Editing a minibinder against a bacterial GAF domain protein

The target, a bacterial GAF domain-containing protein or possibly one domain of it: MLTHANAVTTFRQLLRTKGVRAALGFLNSISTHRFTALFRFEGGTLRNLHLIDRENPRVERCPDLPVLESYCVYVRNSAKPFLVDDSLHDERVEGHPKRQVVQSYCGVPLINVDGTLFGTICHFDFKPIPFTRDEAFLLDEVAPLLIEAIQATEWYPEIG

The starting minibinder, 64 residues long: MSDFDFTDYEVELFSLFLEEFRRRQRAGEDGISVNDIFKEFLRDNGAEISQEKFDYFVVQNLLV

Computed backbone of the complex, before any changes:
């Protein structure tokens, strides 16, 4: 069983030696959820920088979309993690266009050194798969490492 | 390129499904998953599509 400390260490090593996409692939490999994604806020638009789909690994991105049409809007508005175990039974997402599609989601803010919001790192699924507390904490713990790595490579959308 | 090439039949079927899904959304029906709506749609149209193909369609058109 992989501990939190071991997972963070592995994530950091992959970031340094193999790049962002490889580190996200690792996070996905230890998650119970199908998707792991890195998004950047660009005004009212959410830009997908990386998508890991464990069931279709050749898919590397999804289309850009309005922030309001993703659960990432809740992360942006609060600057805090947002977690849904089962969207169809969660009143916070009632009426949201993705309620019927993304049934579980855990997203955490990626915060730049200057305190502004860069984007989100998240796990999600088409099924209502509950997140453990450890899974949510791990995303929150690796978020600063991810921002550091992105900024060290002089921030480009296609960095890996 | 994607792992899936859709036939003309599948493209038309997904187009009809998307229209039905959006119609239900506009009517305020947000309590049933897109997957369950698709299963109903397939049954009603006497059609069969693999879960893999449907999931790929969802990623490309409905995920975000």
């Amino acid at each position: 069983m992989l501990t939190h400390a071991n997972a963070v260490t592995t994530f950091r090593q992959l970031l340094r030696t193999k790049g962002v996409r490889a580190a996200l692939g690792f996070l996905n490999s230890i998650s119970t959820h199908r998707f792991t994604a890195l998004f950047r806020f660009e005004g009212g638009t959410l830009r997908n920088l990386h998508l890991i789909d464990r069931e279709n690994p050749r898919v590397e991105r999804c289309p850009d979309l309005p922030v309001l049409e993703s659960y990432c809007v809740y992360v942006r508005n609060s600057a805090k993690p947002f977690l849904v175990d089962d969207s169809l039974h969660d009143e916070r997402v009632e009426g949201h266009p993705k309620r019927q599609v993304v049934q579980s989601y855990c997203g955490v803010p990626l915060i730049n050194v200057d305190g502004t919001l860069f984007g989100t790192i998240c796990h999600f699924d088409f099924k209502p798969i509950p997140f453990t507390r450890d899974e949510a904490f791990l995303l929150d713990e690796v978020a600063p490492l991810l921002i550091e790595a992105i900024q060290a490579t002089e921030w480009y959308p296609e960095i890996g | 390129m994607s792992d899936f090439d859709f036939t003309d039949y599948e493209v038309e079927l997904f187009s009809l499904f998307l229209e039905e899904f959006r119609r239900r959304q506009r009517a305020g029906e947000d309590g049933i998953s897109v997957n369950d709506i698709f299963k109903e749609f397939l049954r009603d149209n006497g059609a069969e599509i693999s879960q893999e193909k449907f999931d790929y369609f969802v990623v490309q058109n409905l995920l975000v």

The site combined a target loop running through R99, Q100 and V101 with an aromatic patch formed by F35, F124 and F126, near R34. The binder met that loop with its first helix and the stretch leading into its second, while its third helix and tail covered the patch. All structures and binding outcomes here were computed, not measured. Each trial made one edit to the baseline, the best design up to that point.

The first trial was I32F, and the model expected weaker binding. The binder's I32 had hydrogen-bonded to the target's Q100 through its backbone. With phenylalanine there, the binder could not be placed reliably, perhaps because a rigid ring suited this loop poorly.

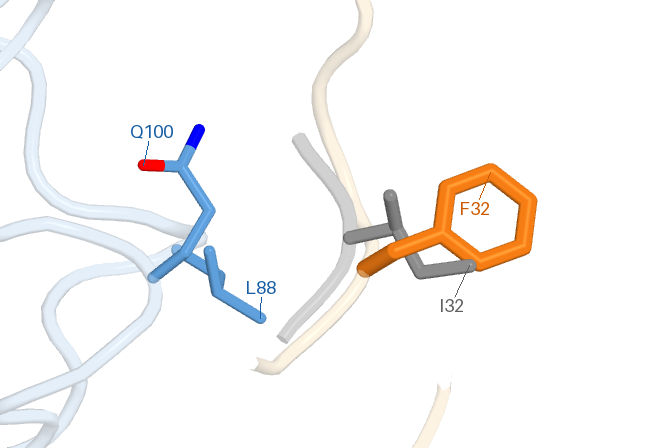
I32F near the target's L88 and Q100, with the old side chain gray, the new one orange and target residues blue. These views use one predicted model apiece and draw its polar contacts as dashes; the description keeps to bonds found in a majority of the models.

With L62I, predicted binding stayed about level. Isoleucine rested against the target's V101 as leucine had, suggesting that either shape could serve, although the binder's L63 lost touch with the target's F126. The edit was not kept.

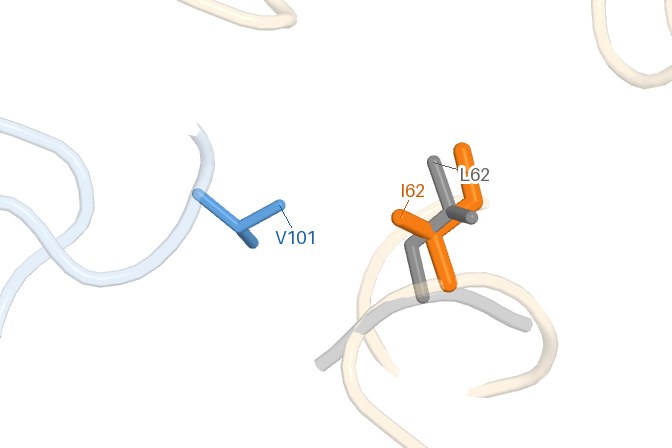
L62I beside the target's V101.

D55M made computed binding deteriorate sharply. In the third helix, the binder's D55 had lain against the target's R34 and F126 and formed a salt bridge with R34. Methionine left no dependable pose. The bridge probably mattered more than any repulsion from the target's nearby E55.

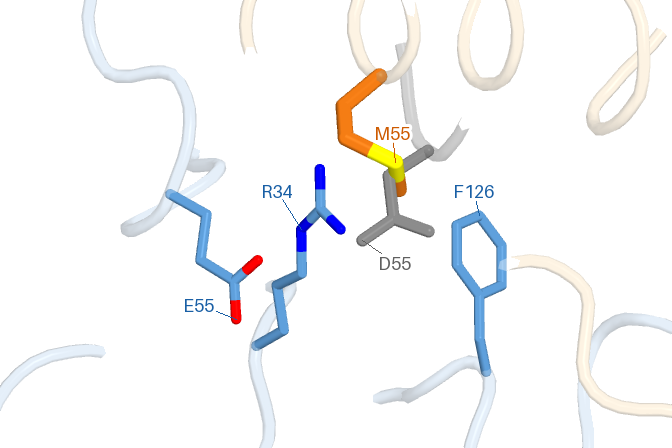
D55M with the target's R34, E55 and F126.

For F21M, predicted binding fell steeply. The ring of the binder's F21, in the first helix, had leaned on the target's Q100. With flexible methionine the binding arrangement became uncertain, so the ring may have supported that contact, the binder's own fold, or both.

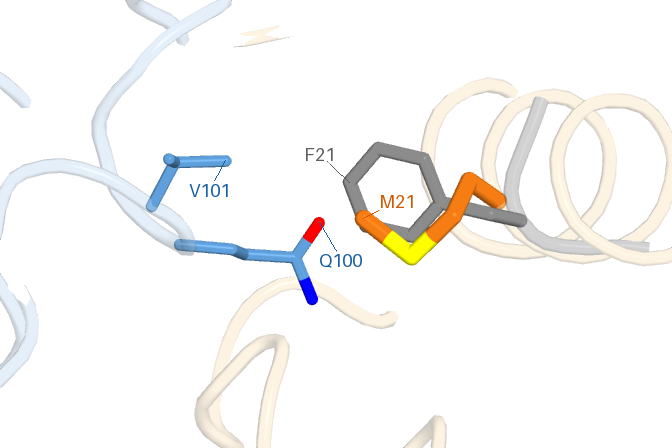
F21M with the target's Q100 and V101.

The modelled outcome of L62F was a loss. Leucine's contact with the target's V101 gave way to a complex the model could not settle. Since isoleucine had been tolerated, the ring was plausibly too bulky.

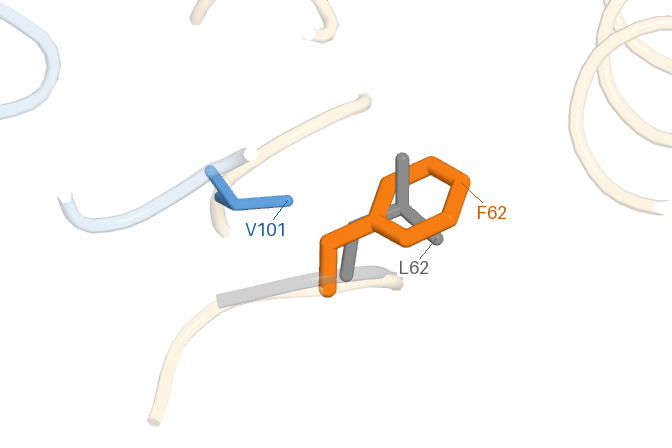
L62F next to the target's V101.

Given I32R, the model expected better binding, and this became the baseline. Arginine kept the backbone hydrogen bond to the target's Q100 but added no contact, and the binder's L63 slipped off the target's F126. The contacts did not explain the gain, though a flexible polar residue may have suited this loop better than isoleucine or phenylalanine.

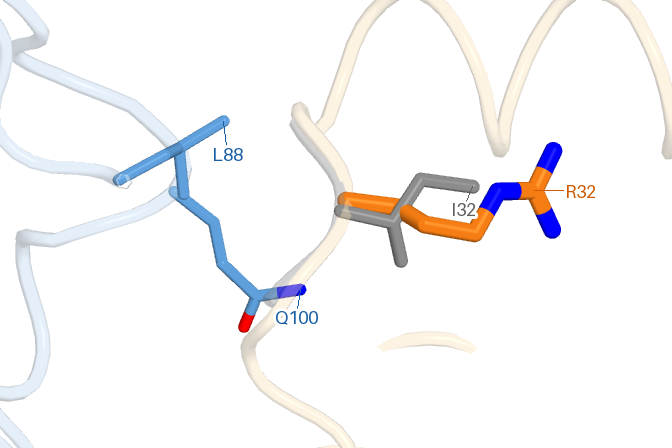
I32R near the target's L88 and Q100.

F4N left predicted binding essentially unchanged and was set aside. Near the binder's N-terminus, F4 had only grazed the target's N56, and asparagine found no lasting partner. The binder's L62 registered a contact with the target's V101, to no evident benefit.

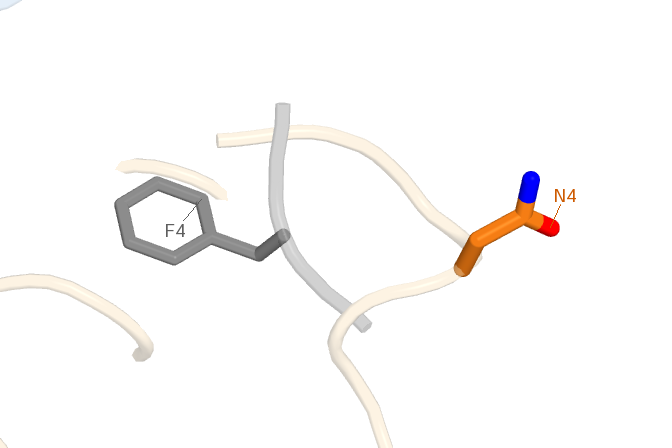
F4N, with the old binder laid onto the new pose and no target residue close enough to draw.

With I37F, computed binding declined. The binder's I37, in the second helix, had brushed the target's Q100, whereas phenylalanine made no stable contact. The binder's E29 and D30 lost hydrogen bonds to the target's Q100 and G95, respectively, and D30 gained one to R99. The larger ring may have disturbed the binder's own packing.

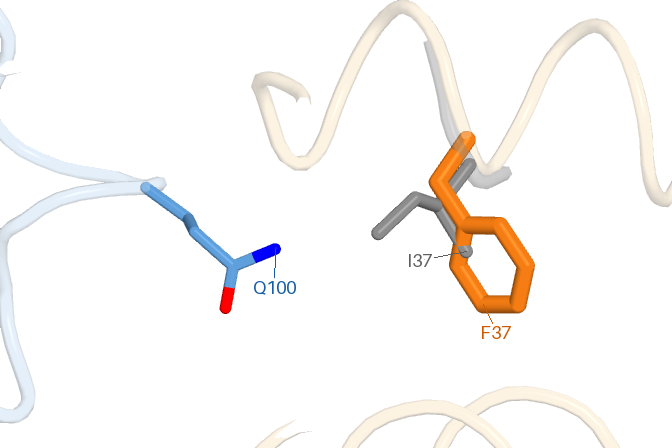
I37F near the target's Q100.

G31A moved predicted binding neither up nor down to any real degree and was not adopted. Alanine, like glycine, only skimmed the target's L88 and Q100. The binder's D30 and L63 picked up packing against the target's R99 and F126, respectively, while its E29 lost the bond to Q100.

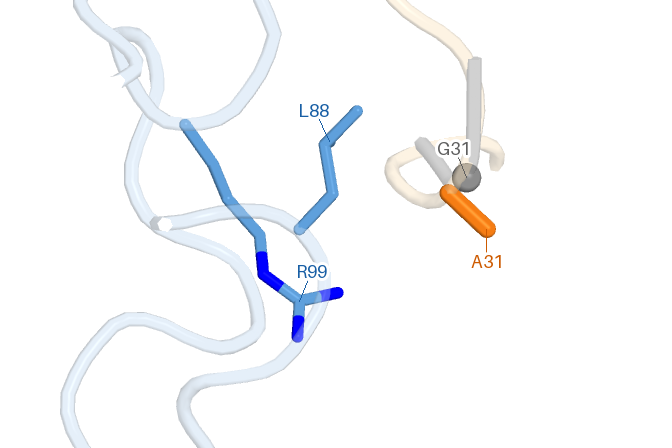
G31A with the target's L88 and R99.

The modelled result of V58P was weaker binding. The binder's V58 had sat on the target's F126, and proline lost that contact. The binder's D55 also gave up F126 and its salt bridge to R34, holding R34 by a backbone hydrogen bond instead. Proline probably distorted the third helix, and new contacts from the binder's M1 and F21 did not compensate.

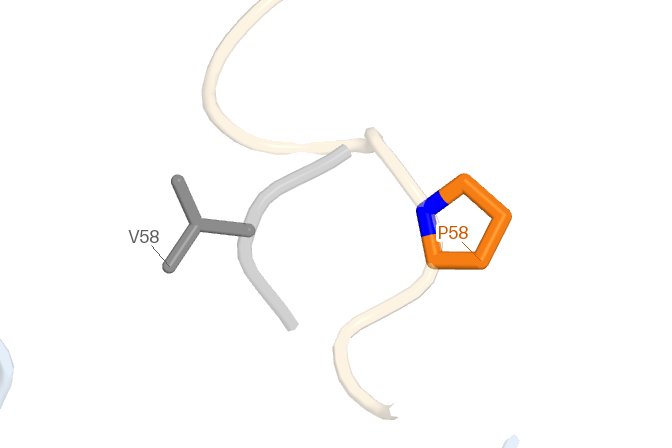
V58P, with the old binder laid onto the new pose and no target residue near enough to show.

Given S33P, the model expected stronger binding, and the edit joined I32R in the baseline. Serine had hardly reached the target's L88, Q100 and Q103, but proline nestled against L88 and Q103. Sitting just ahead of the second helix, it may also have stiffened the loop. The binder's E29 and D30 shifted their hydrogen bonds much as with I37F, so that shift alone could not account for either outcome.

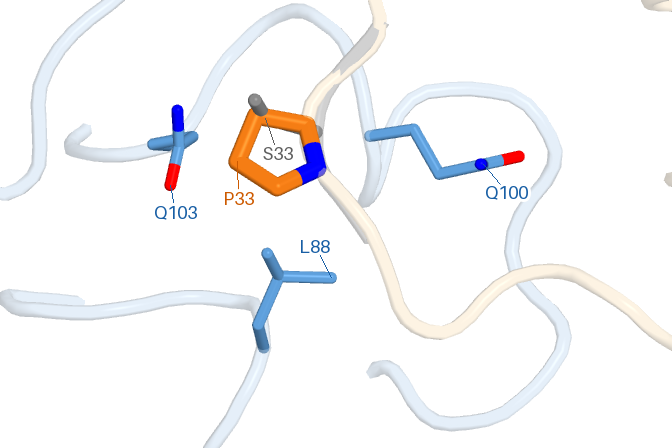
S33P with the target's L88, Q100 and Q103.

L63I caused a large drop in predicted binding. In the binder's tail, leucine had packed against the target's F124. Isoleucine kept that contact, added the target's C62 and F126, and made a backbone hydrogen bond to K98. These contacts did not explain the drop, a reminder that touching more need not mean fitting better.

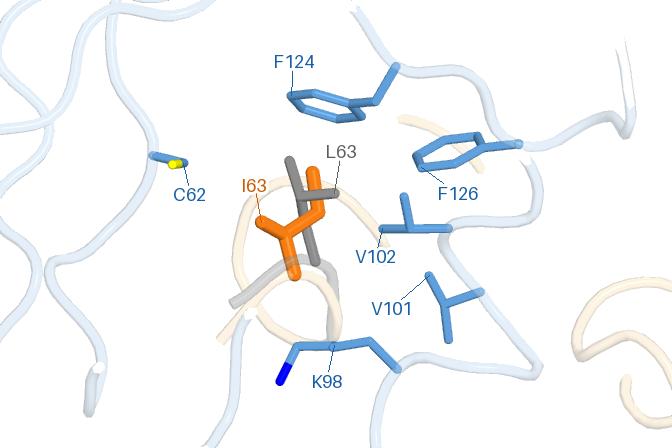
L63I among the target's C62, K98, V101, V102, F124 and F126.

With L63Y, computed binding deteriorated heavily. Tyrosine retained the target's F124 and reached V102. It and the binder's L62 made backbone hydrogen bonds to the target's K98, while the binder's V64 lost its own. Together with L63I, this suggested a spot particular to leucine's shape.

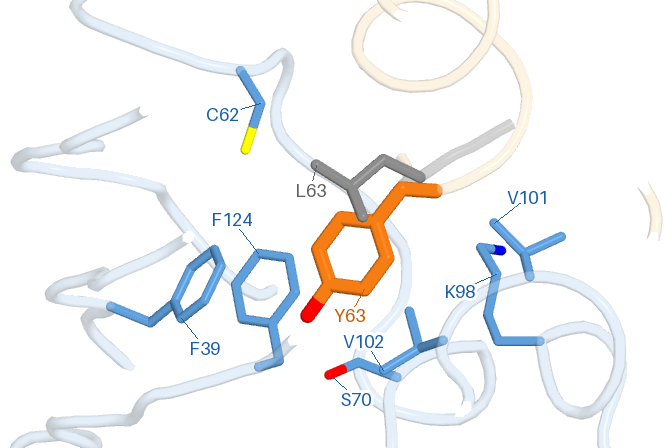
L63Y among the target's F39, C62, S70, K98, V101, V102 and F124.

For V34H, predicted binding rose, and the edit was carried forward. At the start of the binder's second helix, valine had packed on the target's Q100 and V101 and paired backbone to backbone with Q100. Histidine kept the pairing and V101, added a side-chain hydrogen bond to the Q100 backbone, and reached F126. A ring able to both pack and hydrogen-bond likely suited this junction of loop and patch, even though the binder's Q25 lost a bond to Q100.

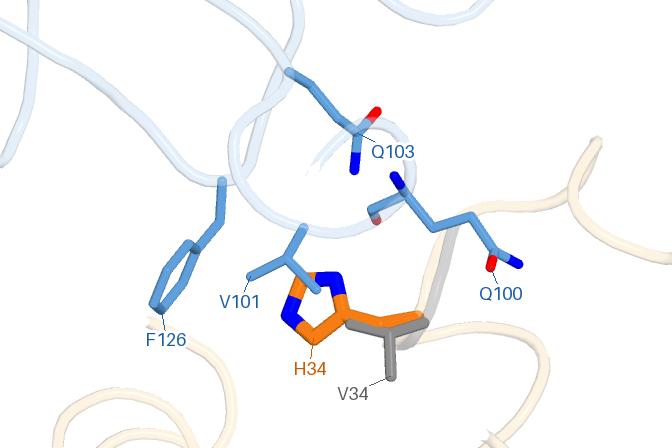
V34H with the target's Q100, V101, Q103 and F126.

The modelled outcome of D30E was a decline. Glutamate preserved the binder's salt bridge with the target's R99 and its packing on Q100, but traded the backbone hydrogen bond to R99 for a bond to the G95 backbone. The binder's E29 regained its bond to Q100. With charge unchanged, the extra length was the likely cost.

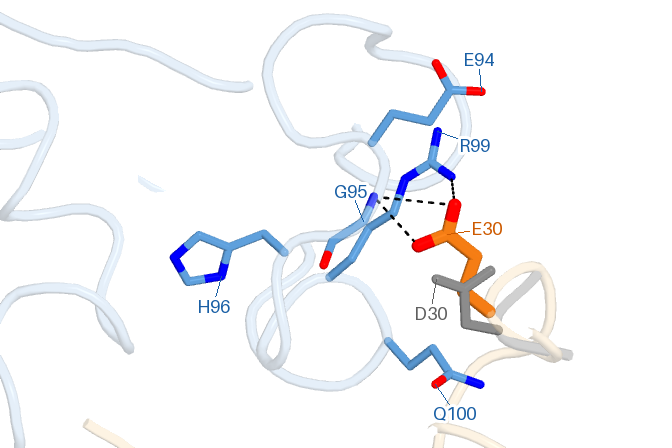
D30E with the target's E94, G95, H96, R99 and Q100.

Given D55W, the model expected far weaker binding. Tryptophan removed the charge that had paired with the target's R34, and no trustworthy pose emerged. As with methionine, a larger hydrophobic residue apparently could not replace the salt bridge, even beside the target's F126.

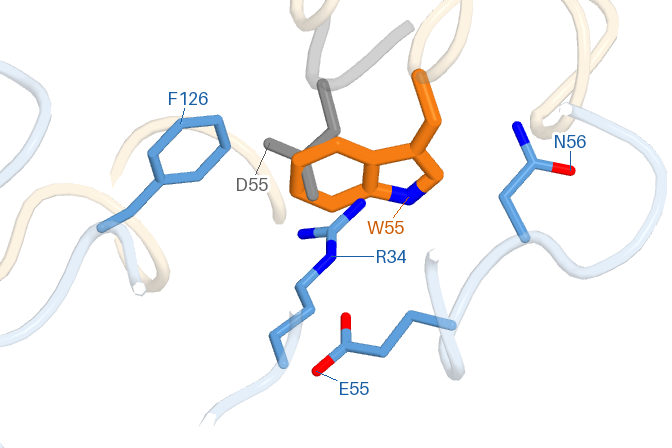
D55W with the target's R34, E55, N56 and F126.

The best design overall carried I32R/S33P/V34H. It was predicted to bind far better than the start, with a confidently modelled interface.

Its sequence: MSDFDFTDYEVELFSLFLEEFRRRQRAGEDGRPHNDIFKEFLRDNGAEISQEKFDYFVVQNLLV

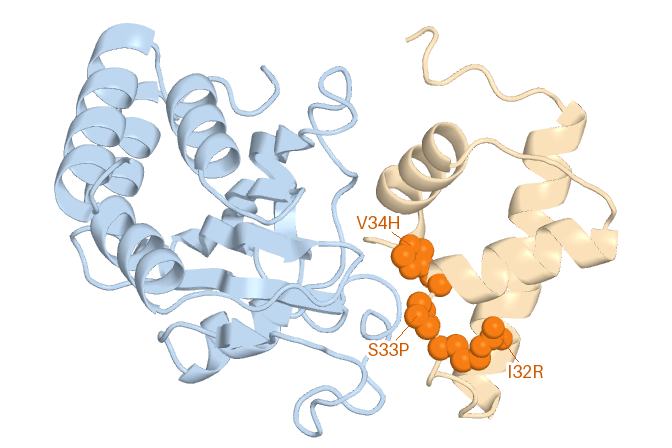
The final complex, with the target pale blue, the binder pale orange and side chains that differ from the start as orange spheres.

Against this target, the predictions favored a close hold on the loop around Q100. On the binder, that meant phenylalanine at 21, arginine over either hydrophobic residue at 32, proline at 33 against the target's L88 and Q103, and histidine at 34 to link that loop with F126. They also favored aspartates at binder positions 30 and 55, paired with the target's R99 and R34. Along the third helix and tail, they preferred aliphatic side chains: valine at 58 against the target's F126, leucine or isoleucine at 62 against V101, and leucine specifically at 63 against F124.

The binder changes they argued against were aromatic rings at 32, 37, 62 or 63, isoleucine at 63, methionine at 21, a longer acid at 30, hydrophobic replacements at 55, and proline inside the third helix.